# Side-chain changes in a minibinder against GDP-mannose pyrophosphatase

The target is a bacterial GDP-mannose pyrophosphatase.

Target sequence: MKKWEIRNKKILKNLKIFNLFEYEMQSPYQDSQKKKYYFYVLDSSDWINIFPLTDDNKVVFVEQYRPGTDSITLELPGGMVNANERPLKSAQRELLEETGFVSEEWSKLGIVDPNPAILNNKCHTFLANNVEKISEPDNFGSEHTKVKLVDLSDLEDFINGGIITHSLVINAIYWYKMKEKKF

Starting binder sequence: SREEEFDKIQEKAKELLQEWLKNRRATKEEIKEKAEELAKELLEELGDGEPYEVDVYVRIRPNGIVLVYIMIYVKKKLLAVMAMRLQQAEQ

Folding the sequences together gives this model.
């Protein structure tokens, strides 16, 4: 398997939350030597994803509307990494803003490519252990979230039952289960 | 950078709070007030003229463990959450 060569990157649109690029590509396998290929990439900041666990084994979820699927989804709290902010610092801030919870005990669960076919970013997944609620969520602007506590033991049933359908949420649950085995 | 300054403030506040708690059994309210005082003083020492606002939440756990959360705002916008685990004299 050979990597394609990027010959040119052209911004087509700045859409605030990402830039739409057109990449002119050279195939390493091209039968016709002069064929040009064009691929489209969304240039986004990195994302964070938070698995917030209470000391009585409940996981802090949020419900929110997602225009991409035109649906209300049950998700883990998360957001974009701010410019000049380390992913962990963004995670700490986003957890408080979206849910009203805090933690003094954070660890990495993993990093994934959200969609390497079209996105150039990473999603940084953290465990926030022993979370405590200290305020109400900040529902400022277009962000309206409803906090839901889900028993850790119910997560598999929520996935199997189609209640949890977000790929990054399922990924975070997988990372957590791997860490839980404590090898 | 401001993130680096906040890291230094968090580390310094933790040191000062831990020293203040040495051989002491403070109430939640006393710890909250002390943490607010220290955070405001350290933020003022930055000298950047920003109108920082501070809010503090304290939880005392068994075995003298004290959790302190310092939230830093400018114009109602949350900039940082500084989480600290401290130890005071056991009950």
């Amino acid at each position: 398997m050979k990597k394609w060569e990027i010959r040119n990157k052209k911004i087509l649109k700045n859409l605030k939350i990402f830039n739409l690029f057109e990449y002119e590509m050279q195939s390493p396998y091209q039968d016709s030597q002069k064929k040009k290929y064009y691929f489209y990439v969304l240039d986004s900041s990195d994302w964070i994803n938070i698995f917030p666990l209470t000391d009585d084994n409940k996981v802090v979820f949020v419900e929110q509307y997602r225009p991409g699927t035109d649906s209300i989804t049950l998700e883990l709290p998360g957001g974009m990494v701010n410019a000049n902010e380390r992913p962990l610092k963004s995670a700490q801030r986003e957890l408080l803003e979206e849910t009203g919870f805090v933690s003094e005990e954070w660890s990495k669960l993993g990093i994934v490519d959200p969609n390497p076919a079209i996105l150039n970013n990473k999603c940084h997944t953290f465990l926030a252990n022993n979370v405590e609620k200290i305020s109400e969520p900040d529902n400022f602007g277009s962000e309206h979230t409803k906090v839901k506590l889900v028993d850790l033991s119910d997560l598999e049933d929520f996935i199997n039952g189609g209640i949890i359908t977000h790929s990054l949420v399922i990924n975070a649950i997988y990372w957590y289960k791997m860490k839980e085995k404590k090898f | 950078s401001r993130e680096e300054e906040f890291d230094k403030i968090q580390e310094k506040a933790k040191e000062l709070l831990q020293e203040w708690l040495k051989n002491r059994r403070a109430t939640k309210e006393e710890i909250k007030e002390k943490a607010e005082e220290l955070a405001k003083e350290l933020l003022e020492e930055l000298g950047d003229g920003e109108p920082y606002e501070v809010d503090v939440y304290v939880r005392i756990r068994p075995n003298g463990i004290v959790l302190v959360y310092i939230m830093i705002y400018v114009k109602k916008k949350l900039l940082a959450v500084m989480a600290m685990r401290l130890q005071q004299a056991e009950q």

All structures and binding effects described here are predicted by computation rather than measured in a laboratory.

## 1. R61Y + Y69W

With R61Y + Y69W, the binder is predicted to bind much more weakly, and the starting design remains the current lead. The candidate has no reliably modelled position on the target. In the lead, binder R61 makes no stable contact, while Y69, on the second strand, lies against target V102, S103 and E104 and hydrogen-bonds to the E104 backbone. Tryptophan lacks the hydroxyl and may be too bulky there, although the two effects are not separated.

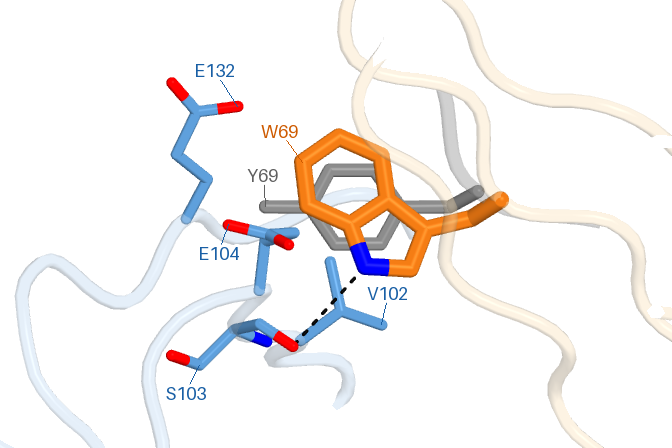
Binder Y69W near target V102, S103, E104 and E132, with the old side chain gray, the new one orange and target residues blue. Throughout, dashed lines are the polar contacts of just the one model drawn; some don't hold up in repeat predictions, and the text doesn't count them.

## 2. I65V + A83G

I65V + A83G leaves predicted binding about the same and is not kept. Binder position 65, on the second strand, has no lasting target contact with either residue. On the third strand, A83 rests against target E104, which glycine only grazes. The alanine methyl group therefore appears to contribute little.

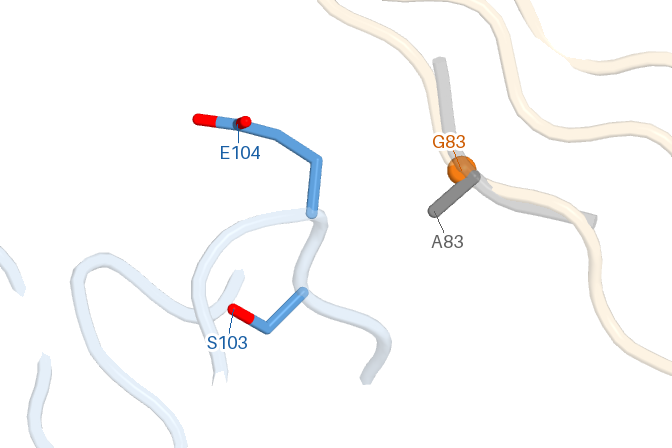
Binder A83G near target S103 and E104.

## 3. L38V

The L38V candidate is predicted to bind about as tightly as the current lead, which stays in place. Neither leucine nor the smaller valine engages the target from this position in the binder's second helix, consistent with the unchanged result.

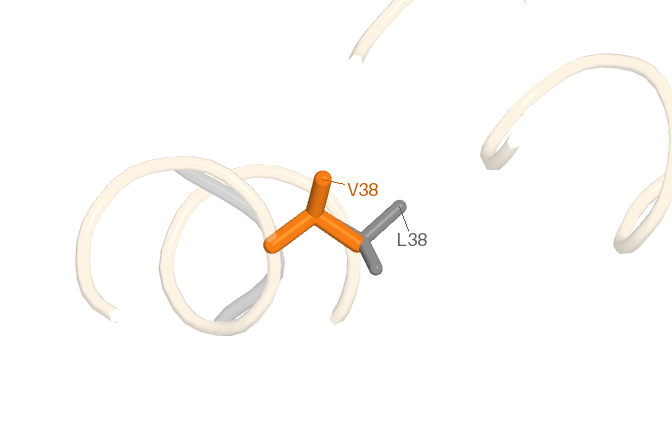
Binder L38V, with no target residue close enough to draw.

## 4. L67I

L67I is predicted to bind more tightly and becomes the current lead. Both side chains sit against target E104 from the binder's second strand, so the contacts do not explain the gain. Isoleucine branches at the beta carbon and generally suits strands, so it may steady this part of the sheet.

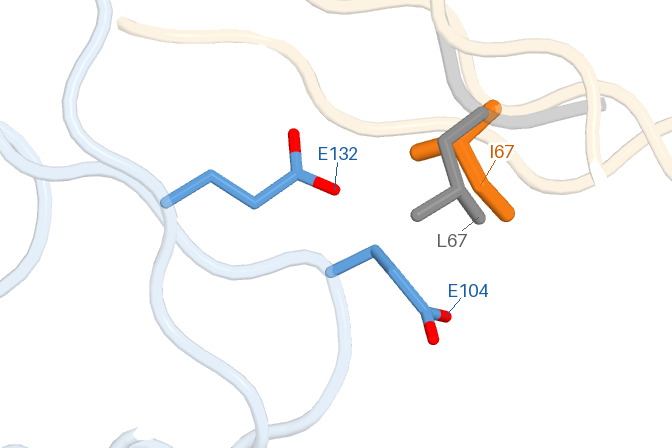
Binder L67I near target E104 and E132.

## 5. R59L + V81F

Much weaker binding is predicted for R59L + V81F, and the pair is dropped. On the binder's first strand, leucine still touches target E132 but cannot form the salt bridge that R59 makes. On the third, F81 keeps the valine's contacts with target Q92 and L96 and also reaches V102. Elsewhere, binder E3 no longer rests against target K89. The lost charge pair, crowding by the ring, or both could be responsible.

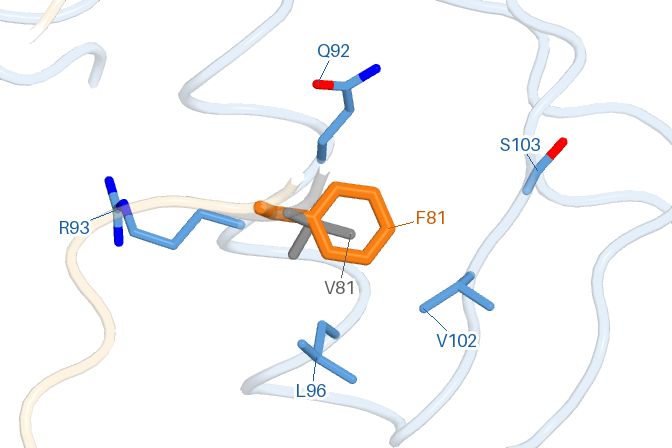
Binder V81F near target Q92, R93, L96, V102 and S103.

## 6. R61Y

Alone, R61Y is predicted to bind more weakly than the current lead and is not kept. Binder R61, on the first strand, only brushes target E104, and tyrosine makes no stable contact. A positive charge near this acidic residue may help even without a salt bridge. The decline is smaller than for candidate 1, suggesting that Y69W adds a cost of its own, although the two candidates derive from different leads.

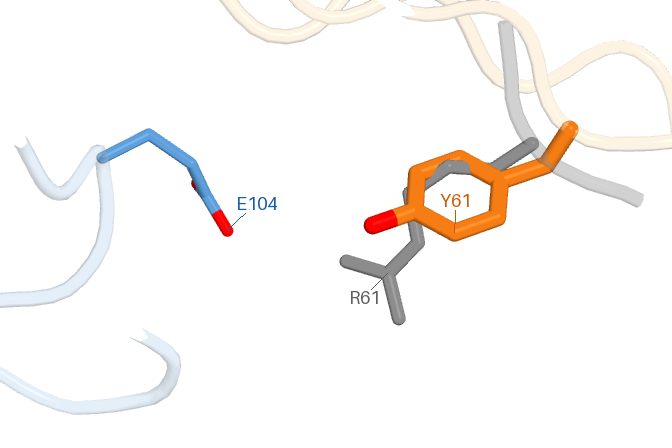
Binder R61Y near target E104.

## 7. E3W + Y57H

The E3W + Y57H candidate is predicted to bind more tightly, and both changes enter the current lead. In the binder's first helix, E3 contacts target E85, R86 and K89, with a salt bridge and a backbone hydrogen bond to R86. W3 instead lies along target N82, N84 and E85 and hydrogen-bonds to the backbone of target A83.

On the binder's first strand, H57 retains the tyrosine's contact with target I134 and adds a hydrogen bond to E132. Either the broad indole surface or the histidine's new polar contact could account for the gain.

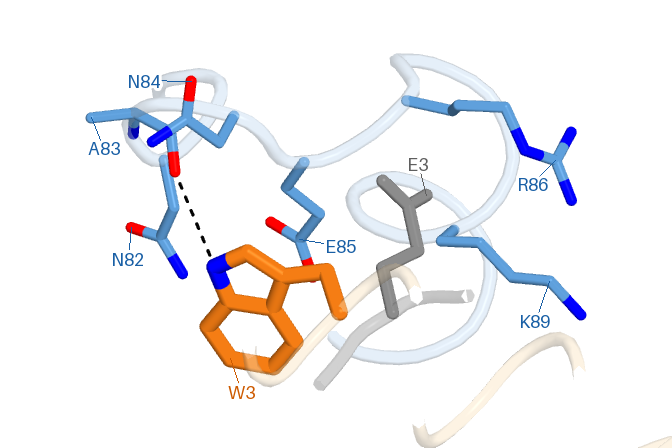
Binder E3W near target N82, A83, N84, E85, R86 and K89.

## 8. L78I + R85Y

L78I + R85Y is predicted to bind far more weakly and is discarded. No dependable bound arrangement emerges. In the current lead, the binder's third strand sets L78 against R93, L96 and E97 of a target helix, while R85 forms salt bridges with target E104 and E105. Isoleucine reshapes the first contact and tyrosine removes the charge from the second, so either could matter.

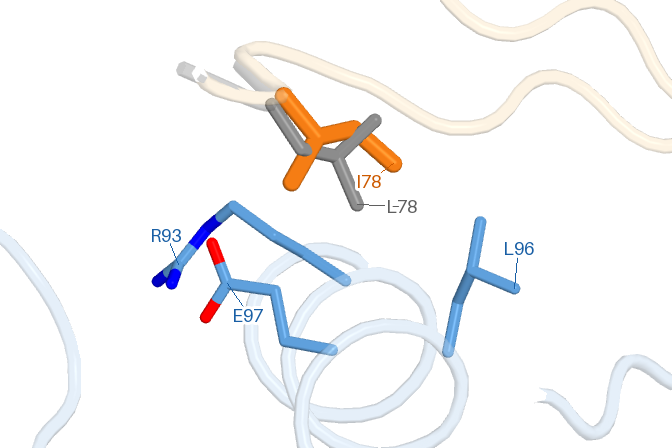
Binder L78I near target R93, L96 and E97, with the candidate laid onto the earlier design's pose.

## 9. I67V + L79F

For I67V + L79F, the prediction is weaker binding, so the current lead stands. Binder V67 still meets target E104, though with a smaller side chain. On the third strand, binder L79 lightly touches target E85 and R93, and phenylalanine only skims R93. These small differences do not identify which change is responsible.

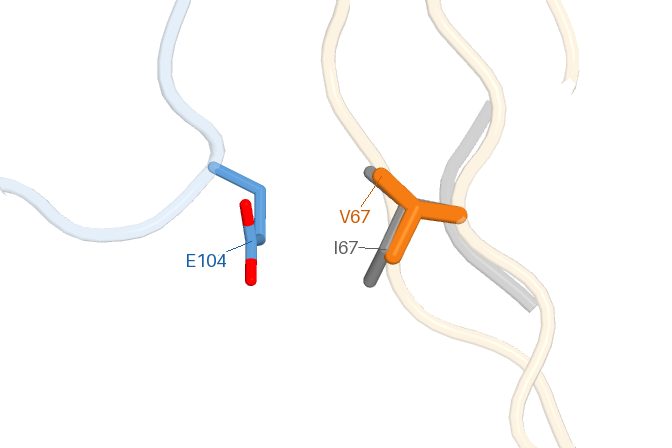
Binder I67V near target E104.

## 10. D7N + L78I

D7N + L78I is predicted to bind much more weakly, and neither change is kept. In the binder's first helix, neutral N7 gives up the aspartate's salt bridge with target R86 and hydrogen-bonds to K89 instead. Binder I78 still contacts target R93, L96 and E97, but binder M71 loses its contact with L96. Isoleucine may disturb the packing around L96, although the missing charge is also a plausible cause.

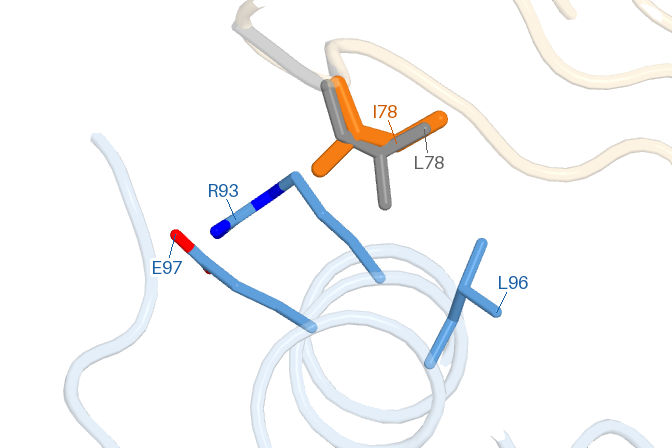
Binder L78I near target R93, L96 and E97.

## 11. V81I + R85F

The binder carrying V81I + R85F is predicted to bind far more weakly and is set aside. Its placement on the target is too uncertain to assign contacts. Isoleucine adds bulk where binder V81 meets target Q92 and L96, and phenylalanine cannot reproduce the salt bridges from R85 to target E104 and E105. Together with candidate 8, this suggests a need for positive charge at 85, though neither candidate isolates it.

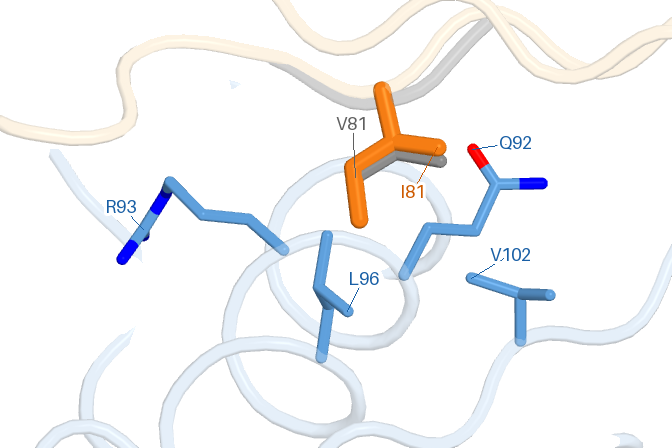
Binder V81I near target Q92, R93, L96 and V102, with the candidate laid onto the earlier design's pose.

## 12. R61K + L79A

R61K + L79A is predicted to bind more weakly, leaving the current lead in place. Binder K61 keeps the positive charge but loses the arginine's marginal contacts with target E104 and E105. Binder A79, like leucine, just grazes target E85 and R93. The interface offers little explanation, though alanine could weaken the binder's own packing or strand.

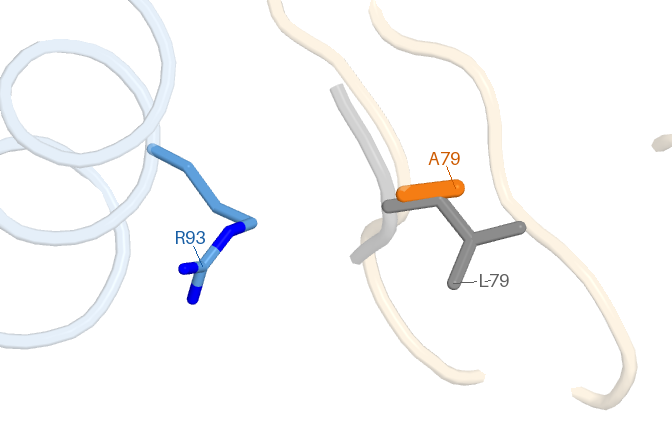
Binder L79A near target R93.

## 13. L78F + A80V

A large drop in predicted binding follows L78F + A80V, which is not carried forward. Binder F78 contacts target L96 and E97 but no longer R93, and V80 loses the alanine's faint contact with that same arginine. Larger side chains may fit poorly between the third strand and the target helix, but their separate effects are unknown.

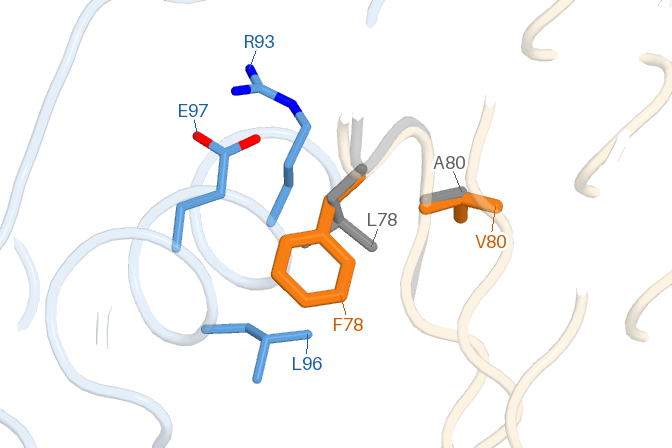
Binder L78F + A80V near target R93, L96 and E97.

## 14. R61K

By itself, R61K is predicted to bind about as tightly as the current lead and is not adopted. Binder K61 has no lasting target contact, so the arginine's light touch on target E104 and E105 seems dispensable. Since lysine is tolerated and tyrosine is not, charge may be what matters here. The result also points to L79A as the likely source of the decline in candidate 12.

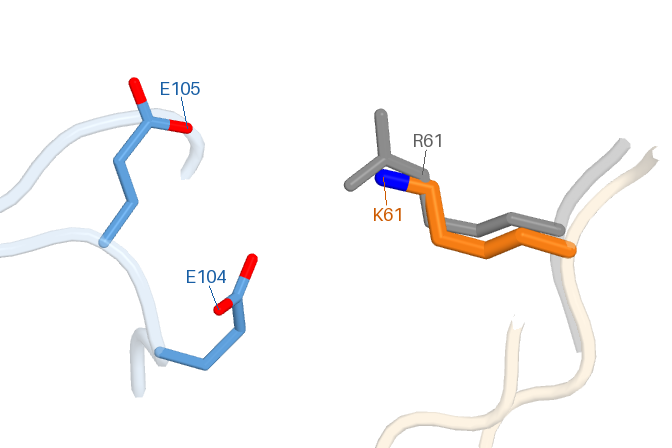
Binder R61K near target E104 and E105.

## 15. R59I + L78K

R59I + L78K is predicted to bind much more weakly and is dropped. The model gives no trustworthy position for the binder. Isoleucine removes the charge that pairs binder R59 with target E132, while lysine puts a charge where binder L78 covers hydrophobic target L96, beside the positive R93. Both changes plausibly contribute.

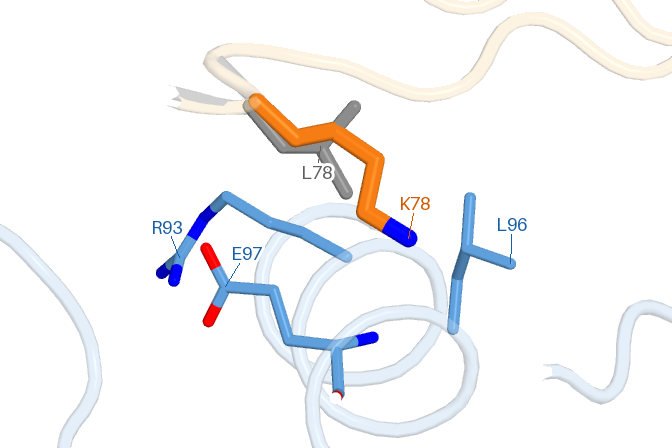
Binder L78K near target R93, L96 and E97, with the candidate laid onto the earlier design's pose.

## 16. L78Q

The single change L78Q is predicted to bind far more weakly, and the current lead is retained. Binder Q78 still meets target R93 and L96 but loses E97, and binder V81 loses contact with target Q92. A polar amide is probably a poor substitute for leucine against L96 and the hydrocarbon stems of its neighbours. Candidates with isoleucine or phenylalanine here also fare badly, so shape may matter too, although those carry second changes.

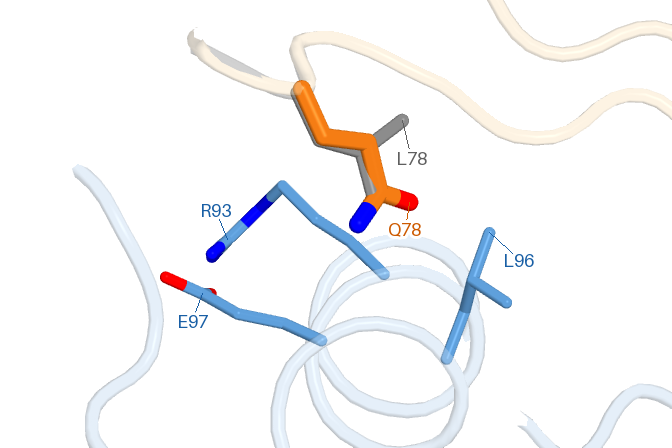
Binder L78Q near target R93, L96 and E97.

## 17. W3D + A83P

With W3D + A83P, the binder is predicted to bind more tightly, and this candidate becomes the current lead. Binder D3 gives up the tryptophan's contacts with target N82, A83 and N84. It rests against target E85 and K89 and restores the salt bridge and backbone hydrogen bond to R86 seen with the original glutamate.

Binder P83 keeps the alanine's contact with target E104 and also reaches Q92. The restored charge pair, the proline ring's extra packing, or both may underlie the gain.

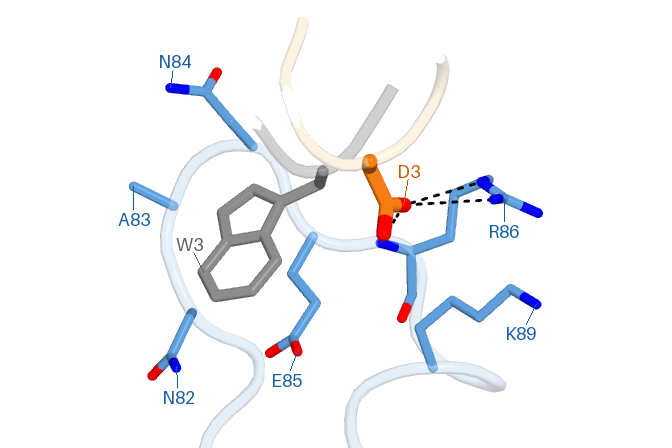
Binder W3D near target N82, A83, N84, E85, R86 and K89.

## 18. E15A + A89P

E15A + A89P makes essentially no difference to predicted binding and is not kept. Binder position 15 lies in the first helix and position 89 in a loop near the C-terminus. Neither has a stable target contact before or after, which fits the result.

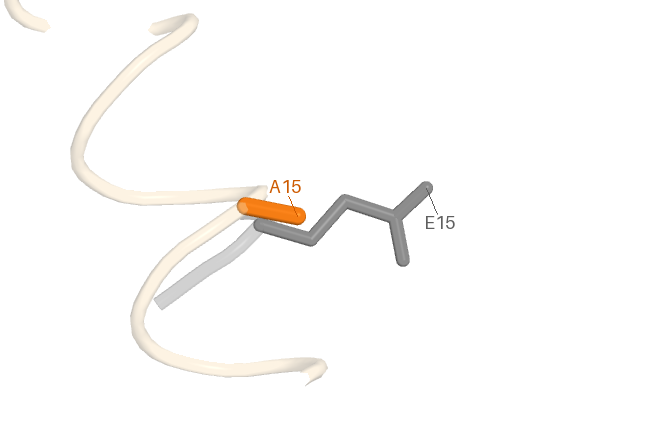
Binder E15A, with no target residue close enough to draw.

## Final design and what the predictions favor

Candidate 17 is the best design overall. It differs from the start by E3D + Y57H + L67I + A83P and is predicted to bind much more tightly, with a confidently modelled interface.

Final binder sequence: SRDEEFDKIQEKAKELLQEWLKNRRATKEEIKEKAEELAKELLEELGDGEPYEVDVHVRIRPNGIVIVYIMIYVKKKLLAVMPMRLQQAEQ

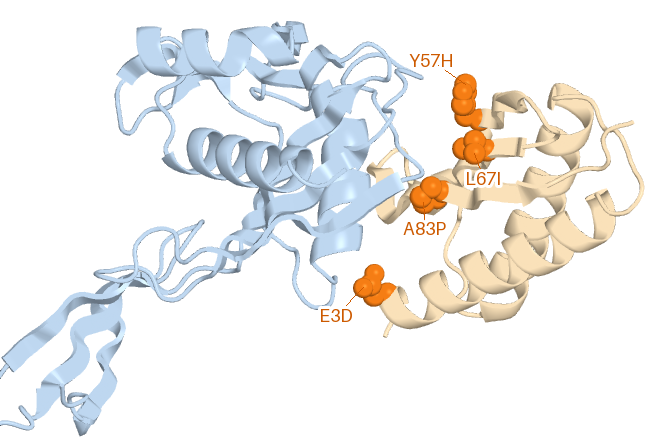
The final complex, with the target pale blue, the binder pale orange and side chains that differ from the start as orange spheres.

Against the target helix, the predictions favor nonpolar side chains of moderate size. Binder L78 covers target R93, L96 and E97, with M71 and V81 also meeting L96 and P83 reaching Q92. Leucine at 78 has the clearest support, since glutamine alone causes a large predicted loss.

Around this patch, the predictions favor complementary charges and hydrogen bonds. Binder D3 and D7 pair with target R86, and D7 and Q10 engage K89, although position 3 also accommodates tryptophan. Binder R59 and H57 meet target E132, with H57 also against I134. At target E104, binder R85 supplies a salt bridge, Y69 a backbone hydrogen bond and I67 a nonpolar contact, where isoleucine is preferred to leucine.

The changes to avoid are replacing L78, putting tyrosine at 61 and shrinking L79 to alanine. Removing the charge at 7, 59 or 85 and enlarging 69 or 81 also accompany much weaker predicted binding, though only in paired changes. The substitutions tried at binder positions 15, 38, 65 and 89, which lack stable target contacts, bring no predicted benefit.